Client: What surface of the target does the binder cover?

Consultant: It covers a largely nonpolar stretch of loops and short helices on a constitutive bacterial lysine decarboxylase 2. All structures and binding outcomes here are computer predictions, not measurements.

Client: These are the sequences.

Target: MIRQHQLPQLMLSAFDVLPEMKMTPHHAWQRQIKGEVETIELENLVGRISANMILPYPPGVPLLMPGEMITEESRAVLDFLLMLCSIGRHYPGFETDIHGAKRDEDGVYRVRVLKNDERLAR

Starting binder: DDLRRFRREMYRLYKEVMSSGMSPIDKVLATNLFRRIMRYVKFMEEEGEEFSEENRARLLLLIRAMRRLLERRQ

A model of the two together, with the target as the first chain:
């Protein structure tokens, strides 16, 4: 498929931007032990603070750290992750792996985020 | 003092990576890691929590990832 030929370009774009750092991993962990987390579909990640590190293979380099948020300026990060998910669906024998996201029984990838707070989206 | 030394070591590592013959994509990955490490350290200093176990562990993961890129190309 055309999409897998675009993977190197999407990867470059994703790692050429930096998500917004909203808090340290320690603070994100503190929110998690208080139960202030929820699971959302990966496609809805923009504007949400990731609770977990997200580590895609390829390239095996951390893409998103706990406490970081993808914004419109860093949307390329999400575009790359969605390409990896698409490859996994269209090519069952072609393995992609995204640590920090879980593919559920319905085939949808989901991630853990800190519970929504509109003030954090500013 | 330890933080100043750490910053010097990270700048030294980054310069070594960027002077290497590694691929353009590996240089982008290394630059992303370096920018994150430095932003991380600055943010932790400002919040006064630079040595929590969780922060240190995540910082080390970023540093190790950068060293692996360099070692693969040397």
């Amino acid at each position: 498929m055309i999409r897998q030929h675009q993977l190197p370009q999407l990867m470059l774009s994703a790692f050429d931007v930096l998500p917004e750092m909203k808090m340290t991993p320690h603070h994100a962990w503190q929110r998690q032990i208080k139960g202030e987390v929820e699971t959302i579909e990966l496609e809805n990640l923009v504007g949400r603070i990731s609770a977990n590190m997200i580590l895609p293979y390829p390239p095996g380099v951390p893409l998103l750290m706990p406490g970081e948020m993808i914004t419109e300026e860093s949307r390329a990060v999400l575009d790359f992750l969605l390409m990896l998910c698409s490859i996994g669906r269209h090519y069952p024998g072609f393995e992609t792996d995204i640590h920090g996201a879980k593919r559920d029984e319905d085939g949808v990838y989901r991630v853990r985020v800190l519970k929504n707070d509109e003030r954090l989206a500013r | 003092d330890d933080l100043r030394r750490f910053r010097r070591e990270m700048y030294r590592l980054y310069k070594e990576v960027m002077s290497s013959g590694m691929s353009p994509i590996d240089k982008v990955l290394a630059t992303n890691l370096f920018r994150r490490i430095m932003r991380y350290v600055k943010f932790m200093e400002e919040e006064g929590e630079e040595f929590s176990e969780e922060n240190r562990a995540r910082l080390l993961l970023l540093i190790r990832a950068m060293r692996r890129l360099l070692e693969r190309r040397q």

How do they meet?

Consultant: The binder's second helix runs from target Leu12 and Phe15 past Leu18 to Met21, with binder Arg36 and Arg39 forming salt bridges to target Glu68. Its third helix lies against target Pro25, His26, Pro62 and Met65. Each trial is compared with the parent, the best design so far.

Client: What do Ile25Leu and Leu33Ile do in the first trial?

Consultant: Predicted binding is essentially unchanged, so the parent stays. Binder Leu25 keeps target Leu12 and also reaches Met11, while binder Ile33 rests on target Val61 as leucine does. Both spots seem to accept a reshaped hydrocarbon side chain.

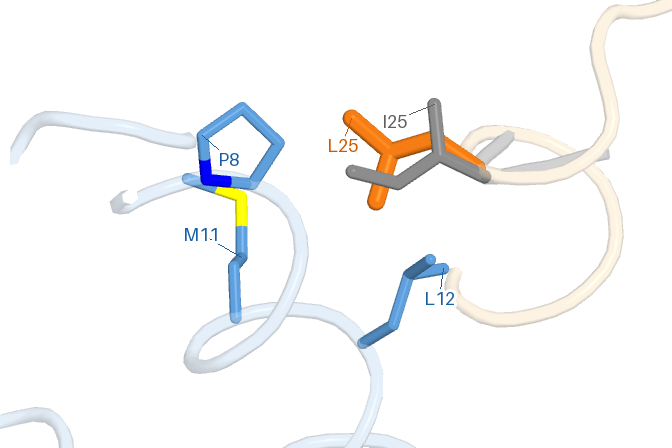
Ile25Leu beside target Pro8, Met11 and Leu12, with the old side chain gray, the new one orange and target residues blue. Here and below, any dashes link polar atoms that lie close in one sampled model; the discussion ignores those that don't recur across predictions.

Client: What about Leu29Gly with Arg35Lys?

Consultant: The modelled interface deteriorates sharply. Binder Leu29 sits against target Phe15, Pro59 and Val61, whereas glycine only grazes Phe15. Binder Lys35 retains arginine's contact with target Leu18. The glycine is the likelier cause, since it empties a nonpolar patch and tends to destabilize helices.

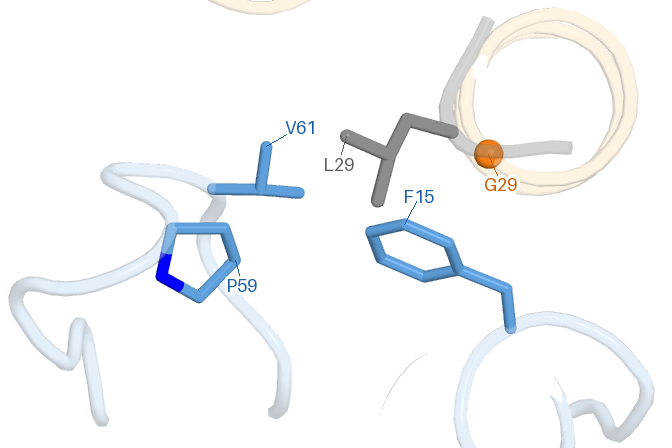
Leu29Gly with target Phe15, Pro59 and Val61.

Client: And Ile25Leu, Glu54Val, Asn55Asp and Ala65Lys together?

Consultant: Predicted binding is improved, and this becomes the parent. Binder Leu25 again adds target Met11. Binder Val54 meets target Pro25, His26 and Trp29 as glutamate does, but without putting a charge against their rings. Binder Asp55 preserves the hydrogen bond to target His26's backbone. Where alanine hardly reaches target Pro62, binder Lys65 lies against it and hydrogen-bonds to Gly60's backbone. No single edit can be credited.

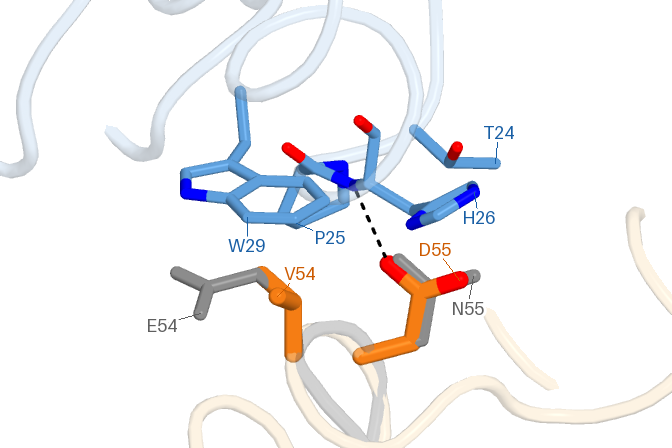
Glu54Val and Asn55Asp with target Thr24, Pro25, His26 and Trp29.

Client: How do Leu29Met, Arg36Lys, Tyr40Leu and Phe43Glu fare?

Consultant: They are predicted to impair binding severely, leaving no reliable docked structure. In the parent, binder Arg36 pairs with target Glu68 and hydrogen-bonds to Leu63's backbone, while binder Tyr40 and Phe43 cover target Met21. Lysine may be unable to bridge as arginine does, and glutamate may suit a methionine neighbor poorly, but the effects cannot be separated.

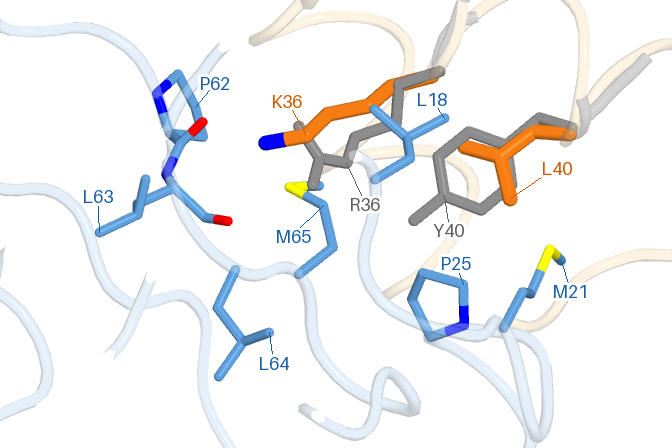
Arg36Lys and Tyr40Leu, laid onto the parent's pose, near target Leu18, Met21, Pro25, Leu63 and Met65.

Client: What happens with Arg36Tyr and Leu62Ala?

Consultant: Predicted binding is greatly reduced, and the binder's placement becomes uncertain. Tyrosine has no positive charge to offer target Glu68, and alanine has little of the bulk that binder Leu62 sets against target Pro62 and Met65. Either loss could matter.

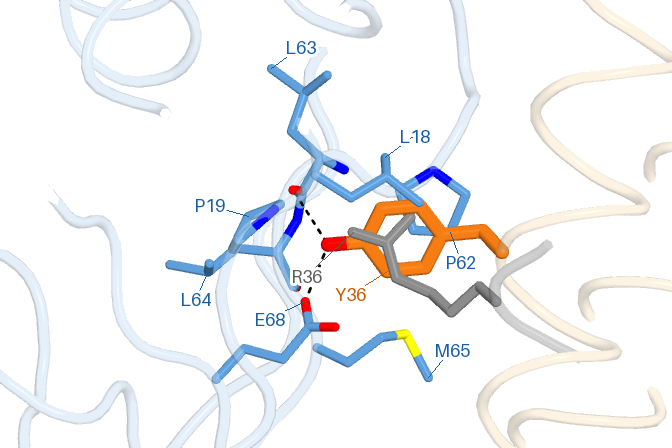
Arg36Tyr among target Leu18, Leu63, Met65 and Glu68.

Client: Take Leu29Arg with Asp55Gly.

Consultant: This variant is predicted to bind far more weakly. Binder Arg29 still reaches target Phe15, Pro59 and Val61, but brings a charge to that oily patch, so the same neighbors need not mean the same benefit. Binder Gly55 also gives up the hydrogen bond to target His26.

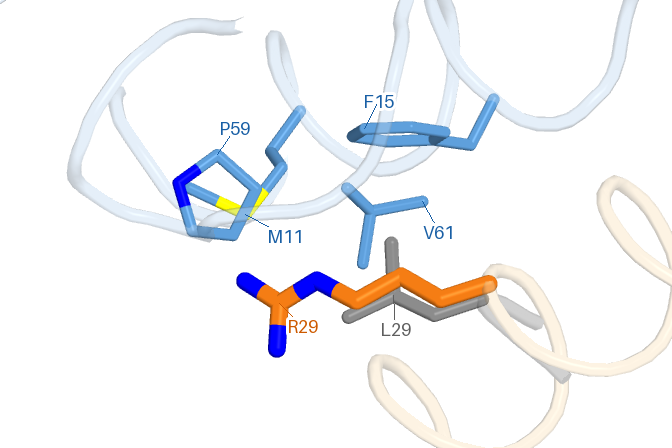
Leu29Arg with target Met11, Phe15, Pro59 and Val61.

Client: What comes of Leu33Asn and Asp55Leu?

Consultant: The modelled interface deteriorates. Binder Asn33, more polar than leucine, scarcely meets target Val61. Binder Leu55 leans on target Pro25, but its side chain cannot hydrogen-bond to His26. Binder Lys65 also loses its bond to target Gly60. The new nonpolar contact apparently fails to repay these losses.

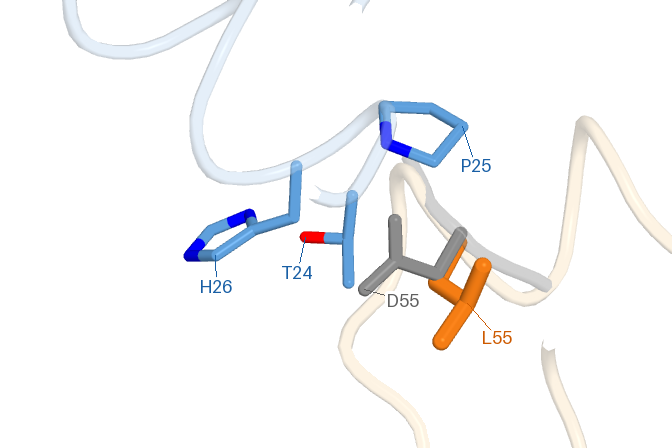
Asp55Leu beside target Thr24, Pro25 and His26.

Client: How about Tyr40Leu and Leu62Met?

Consultant: Predicted binding holds about steady, and the parent is kept. Binder Leu40 retains target Pro25 and trades Met21 and Met65 for Thr24. Binder Met62 keeps target Met65 but lets go of Pro62. Sizable nonpolar replacements seem acceptable at both, which suggests Tyr40Leu alone does not explain the earlier collapse.

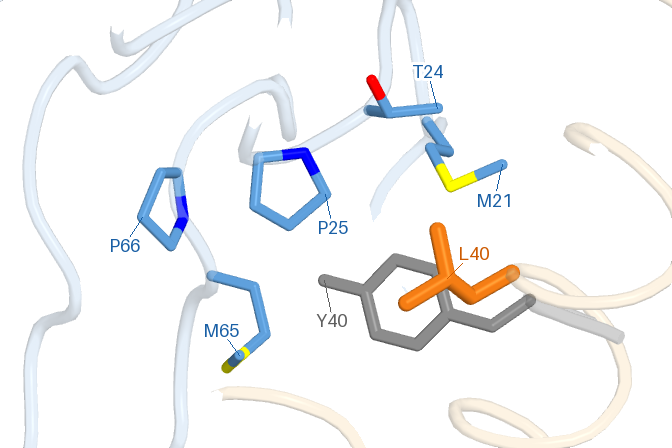
Tyr40Leu with target Met21, Thr24, Pro25, Met65 and Pro66.

Client: What is the result of Arg36Met with Arg39Val?

Consultant: Predicted binding is drastically reduced, with no dependable arrangement of the complex. Both binder arginines form salt bridges to target Glu68, and they hydrogen-bond to the target backbone at Leu63 and Pro19, respectively. Methionine and valine can do neither, which probably leaves those polar groups without partners.

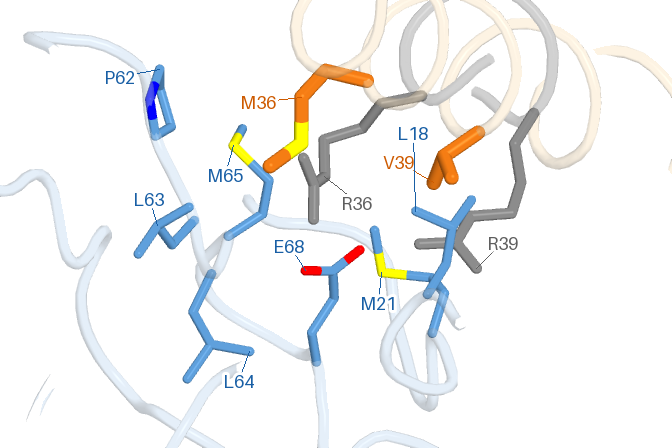
Arg36Met and Arg39Val near target Leu18, Met21, Leu63 and Glu68.

Client: And Arg36Gly with Val54Leu?

Consultant: The pair is predicted to impair binding heavily, and again the binder finds no settled position. Glycine removes the whole side chain that spans target Leu18, Leu63, Met65 and Glu68. Leucine at binder position 54 looks the milder change, though its effect is not isolated.

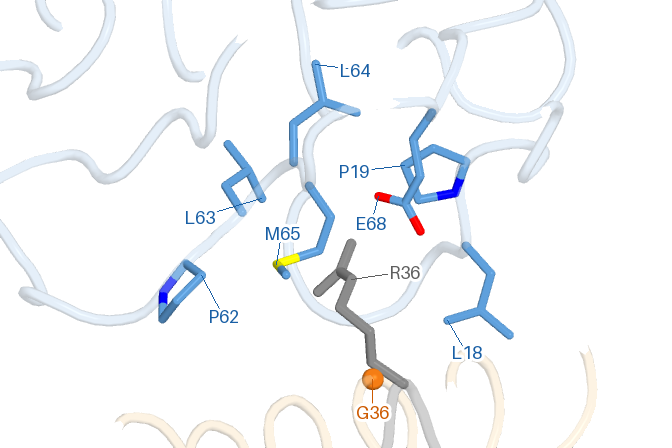
Arg36Gly with target Leu18, Leu63, Met65 and Glu68.

Client: Where do Leu25Met, Arg36Thr, Tyr40Met and Phe43Trp lead?

Consultant: The design is predicted to bind more weakly, though it stays docked. Binder Thr36 only brushes target Leu18, Met65 and Glu68, losing the salt bridge and backbone bond. Binder Met25 adds target Pro8, binder Met40 drops target Met65, and binder Trp43 keeps target Met21 while exchanging Thr24 for Lys22 and Met23. That packing may cushion the loss of arginine.

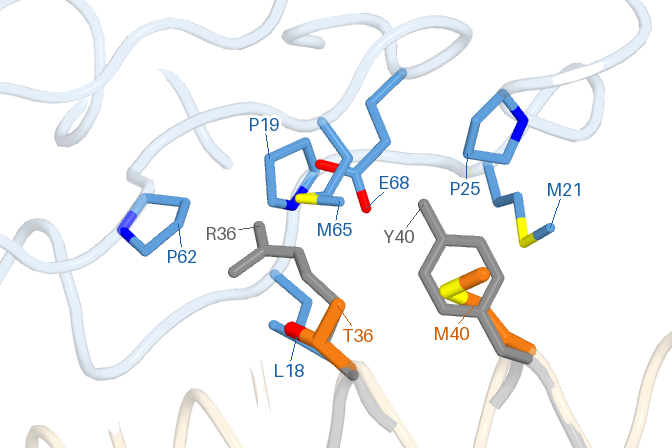
Arg36Thr and Tyr40Met near target Leu18, Met21, Pro25, Met65 and Glu68.

Client: What do Leu29Gln and Arg36Asn do?

Consultant: The modelled interface deteriorates badly, and no trustworthy pose emerges. Glutamine puts a polar amide where binder Leu29 meets target Phe15 and Val61. Asparagine can hydrogen-bond, but is uncharged and probably too short to stand in for arginine at target Glu68.

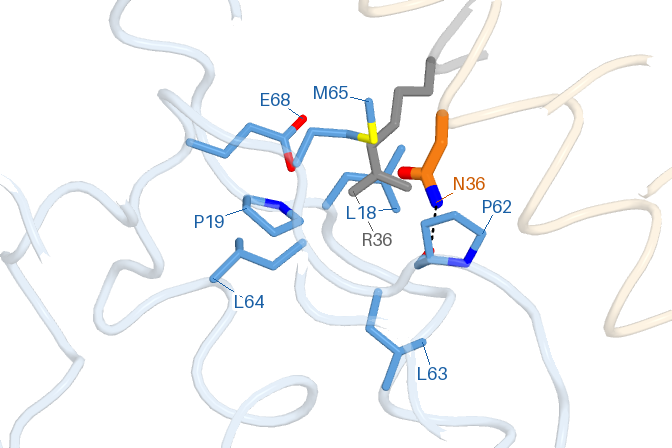
Arg36Asn beside target Leu18, Leu63, Met65 and Glu68.

Client: What about Leu33Lys and Glu49Asp?

Consultant: Predicted binding is much reduced. Binder Lys33 makes little of leucine's contact with target Val61, and neighboring binder Leu29 loses Val61 too. Binder Glu49 only skims target Thr24 and His27 in the parent, and aspartate makes no lasting contact. A charge beside Val61 therefore seems the more likely problem.

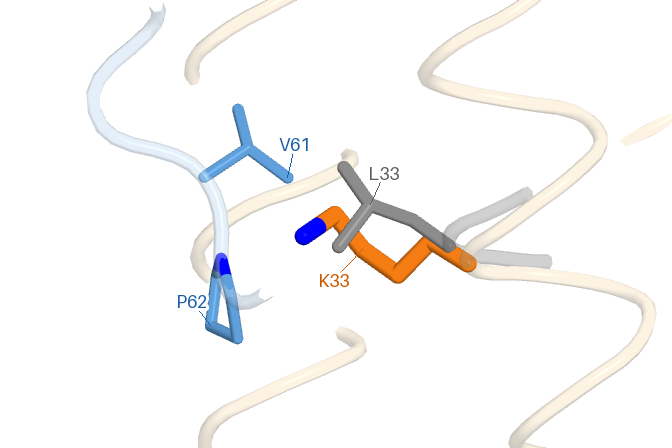
Leu33Lys with target Val61 and Pro62.

Client: How do Arg58Ala and Arg73Ala turn out?

Consultant: They are predicted to improve binding, and both carry into the new parent. Binder Ala58 keeps target Pro25 but gives up Met65, and binder position 73 has no stable target contact either way. Binder Arg36 gains packing against target Glu68. The contacts do not clearly explain the gain, although removing a charge from nonpolar surroundings at position 58 may help.

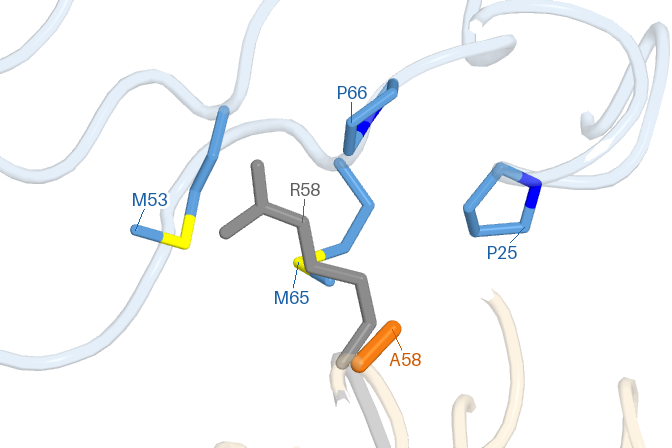
Arg58Ala with target Pro25, Met53, Met65 and Pro66.

Client: And Glu46Ala, Ser52Thr, Val54Ile and Ala58Tyr?

Consultant: Predicted binding is about the same, so the parent stands. Binder Tyr58 extends beyond target Pro25 to Met53, Met65 and Pro66, and binder Ile54 keeps valine's neighbors. Binder Thr52 loses serine's hydrogen bond to target His26, while binder position 46 stays clear of the target. The gains and losses may cancel.

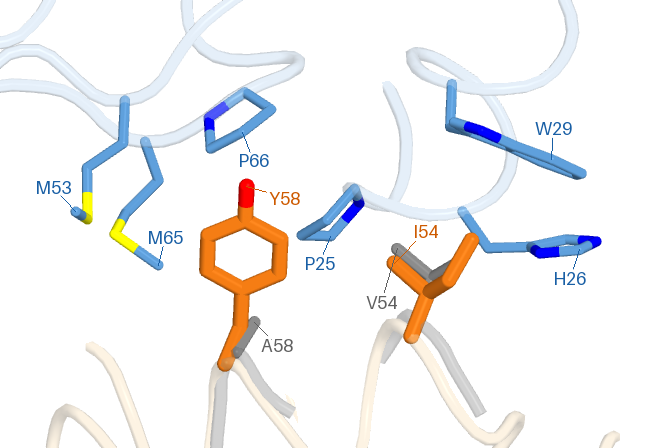
Val54Ile and Ala58Tyr with target Pro25, His26, Trp29, Met53, Met65 and Pro66.

Client: What follows from Leu25Ala, Leu29Lys, Arg36Asn and Leu62Val?

Consultant: Predicted binding is severely reduced, with no credible placement of the binder. The edits shrink the side chains facing target Leu12 and Pro62, put a charge by Phe15 and remove a salt bridge to Glu68. Any of these could contribute.

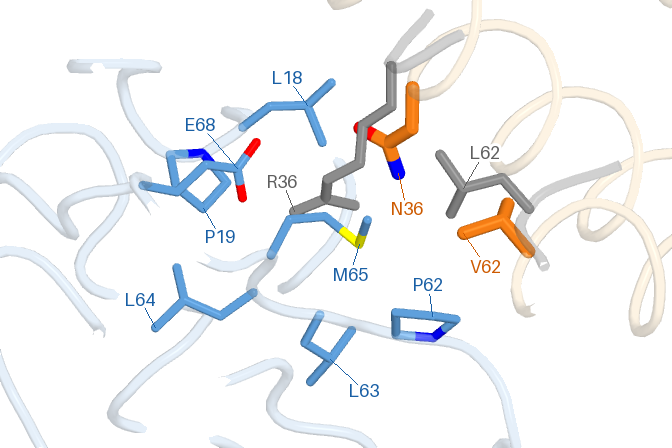
Arg36Asn and Leu62Val near target Leu18, Pro62, Leu63, Met65 and Glu68.

Client: What about Leu29Met with Leu61Phe?

Consultant: The modelled interface is about as good as the parent's, and neither edit is kept. Binder Met29 preserves the contacts with target Phe15, Pro59 and Val61, so a flexible nonpolar chain appears to serve there. Binder Phe61 adds target Leu55 to Met53 and Pro62, while binder Leu62 slips off target Pro62.

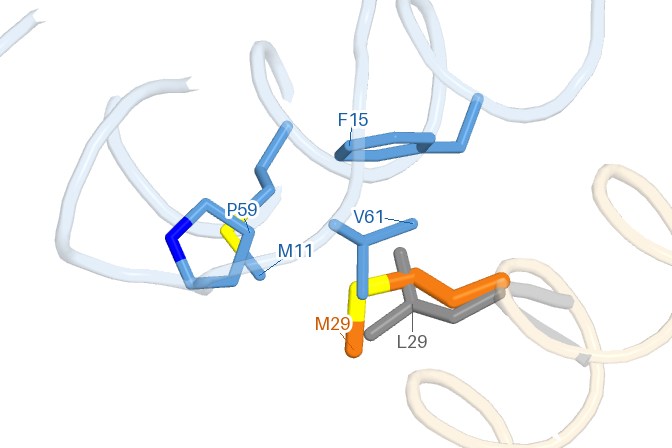
Leu29Met with target Met11, Phe15, Pro59 and Val61.

Client: Which design is best overall?

Consultant: It is the one carrying Ile25Leu, Glu54Val, Asn55Asp, Arg58Ala, Ala65Lys and Arg73Ala. It is predicted to bind more tightly than the start, with a confidently modelled interface.

Final binder: DDLRRFRREMYRLYKEVMSSGMSPLDKVLATNLFRRIMRYVKFMEEEGEEFSEVDRAALLLLIRKMRRLLERAQ

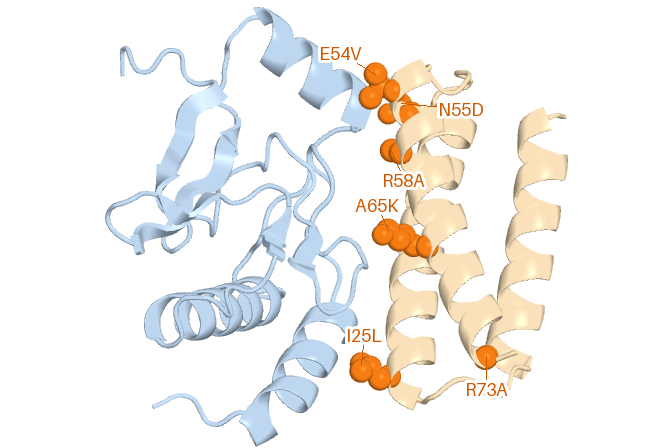
The whole final complex, with the target pale blue, the binder pale orange and side chains that differ from the start as orange spheres.

Client: So what does this target want from a binder?

Consultant: The predictions favor a polar anchor flanked by nonpolar packing. The anchor is binder Arg36 with Arg39, engaging target Glu68 and nearby backbone. Every variant lacking Arg36 has poorer predicted binding, though each also carries other edits.

Against target Phe15, Pro59 and Val61, the predictions favor leucine or methionine at binder position 29, with leucine or isoleucine at 33. Binder positions 25, 40, 61 and 62 suit sizable nonpolar side chains, and 54 suits valine or isoleucine against target Pro25 and Trp29. Aspartate or asparagine at binder position 55 holds the backbone of target His26. The best design also has binder Asn32 and Lys65 bonding to target backbone, and alanine at 58, where extra bulk brings no evident gain.

The predictions argue against replacing the anchoring arginines, placing polar or charged groups at binder positions 29 and 33, shrinking 29 or 62, and giving up the hydrogen bond at 55.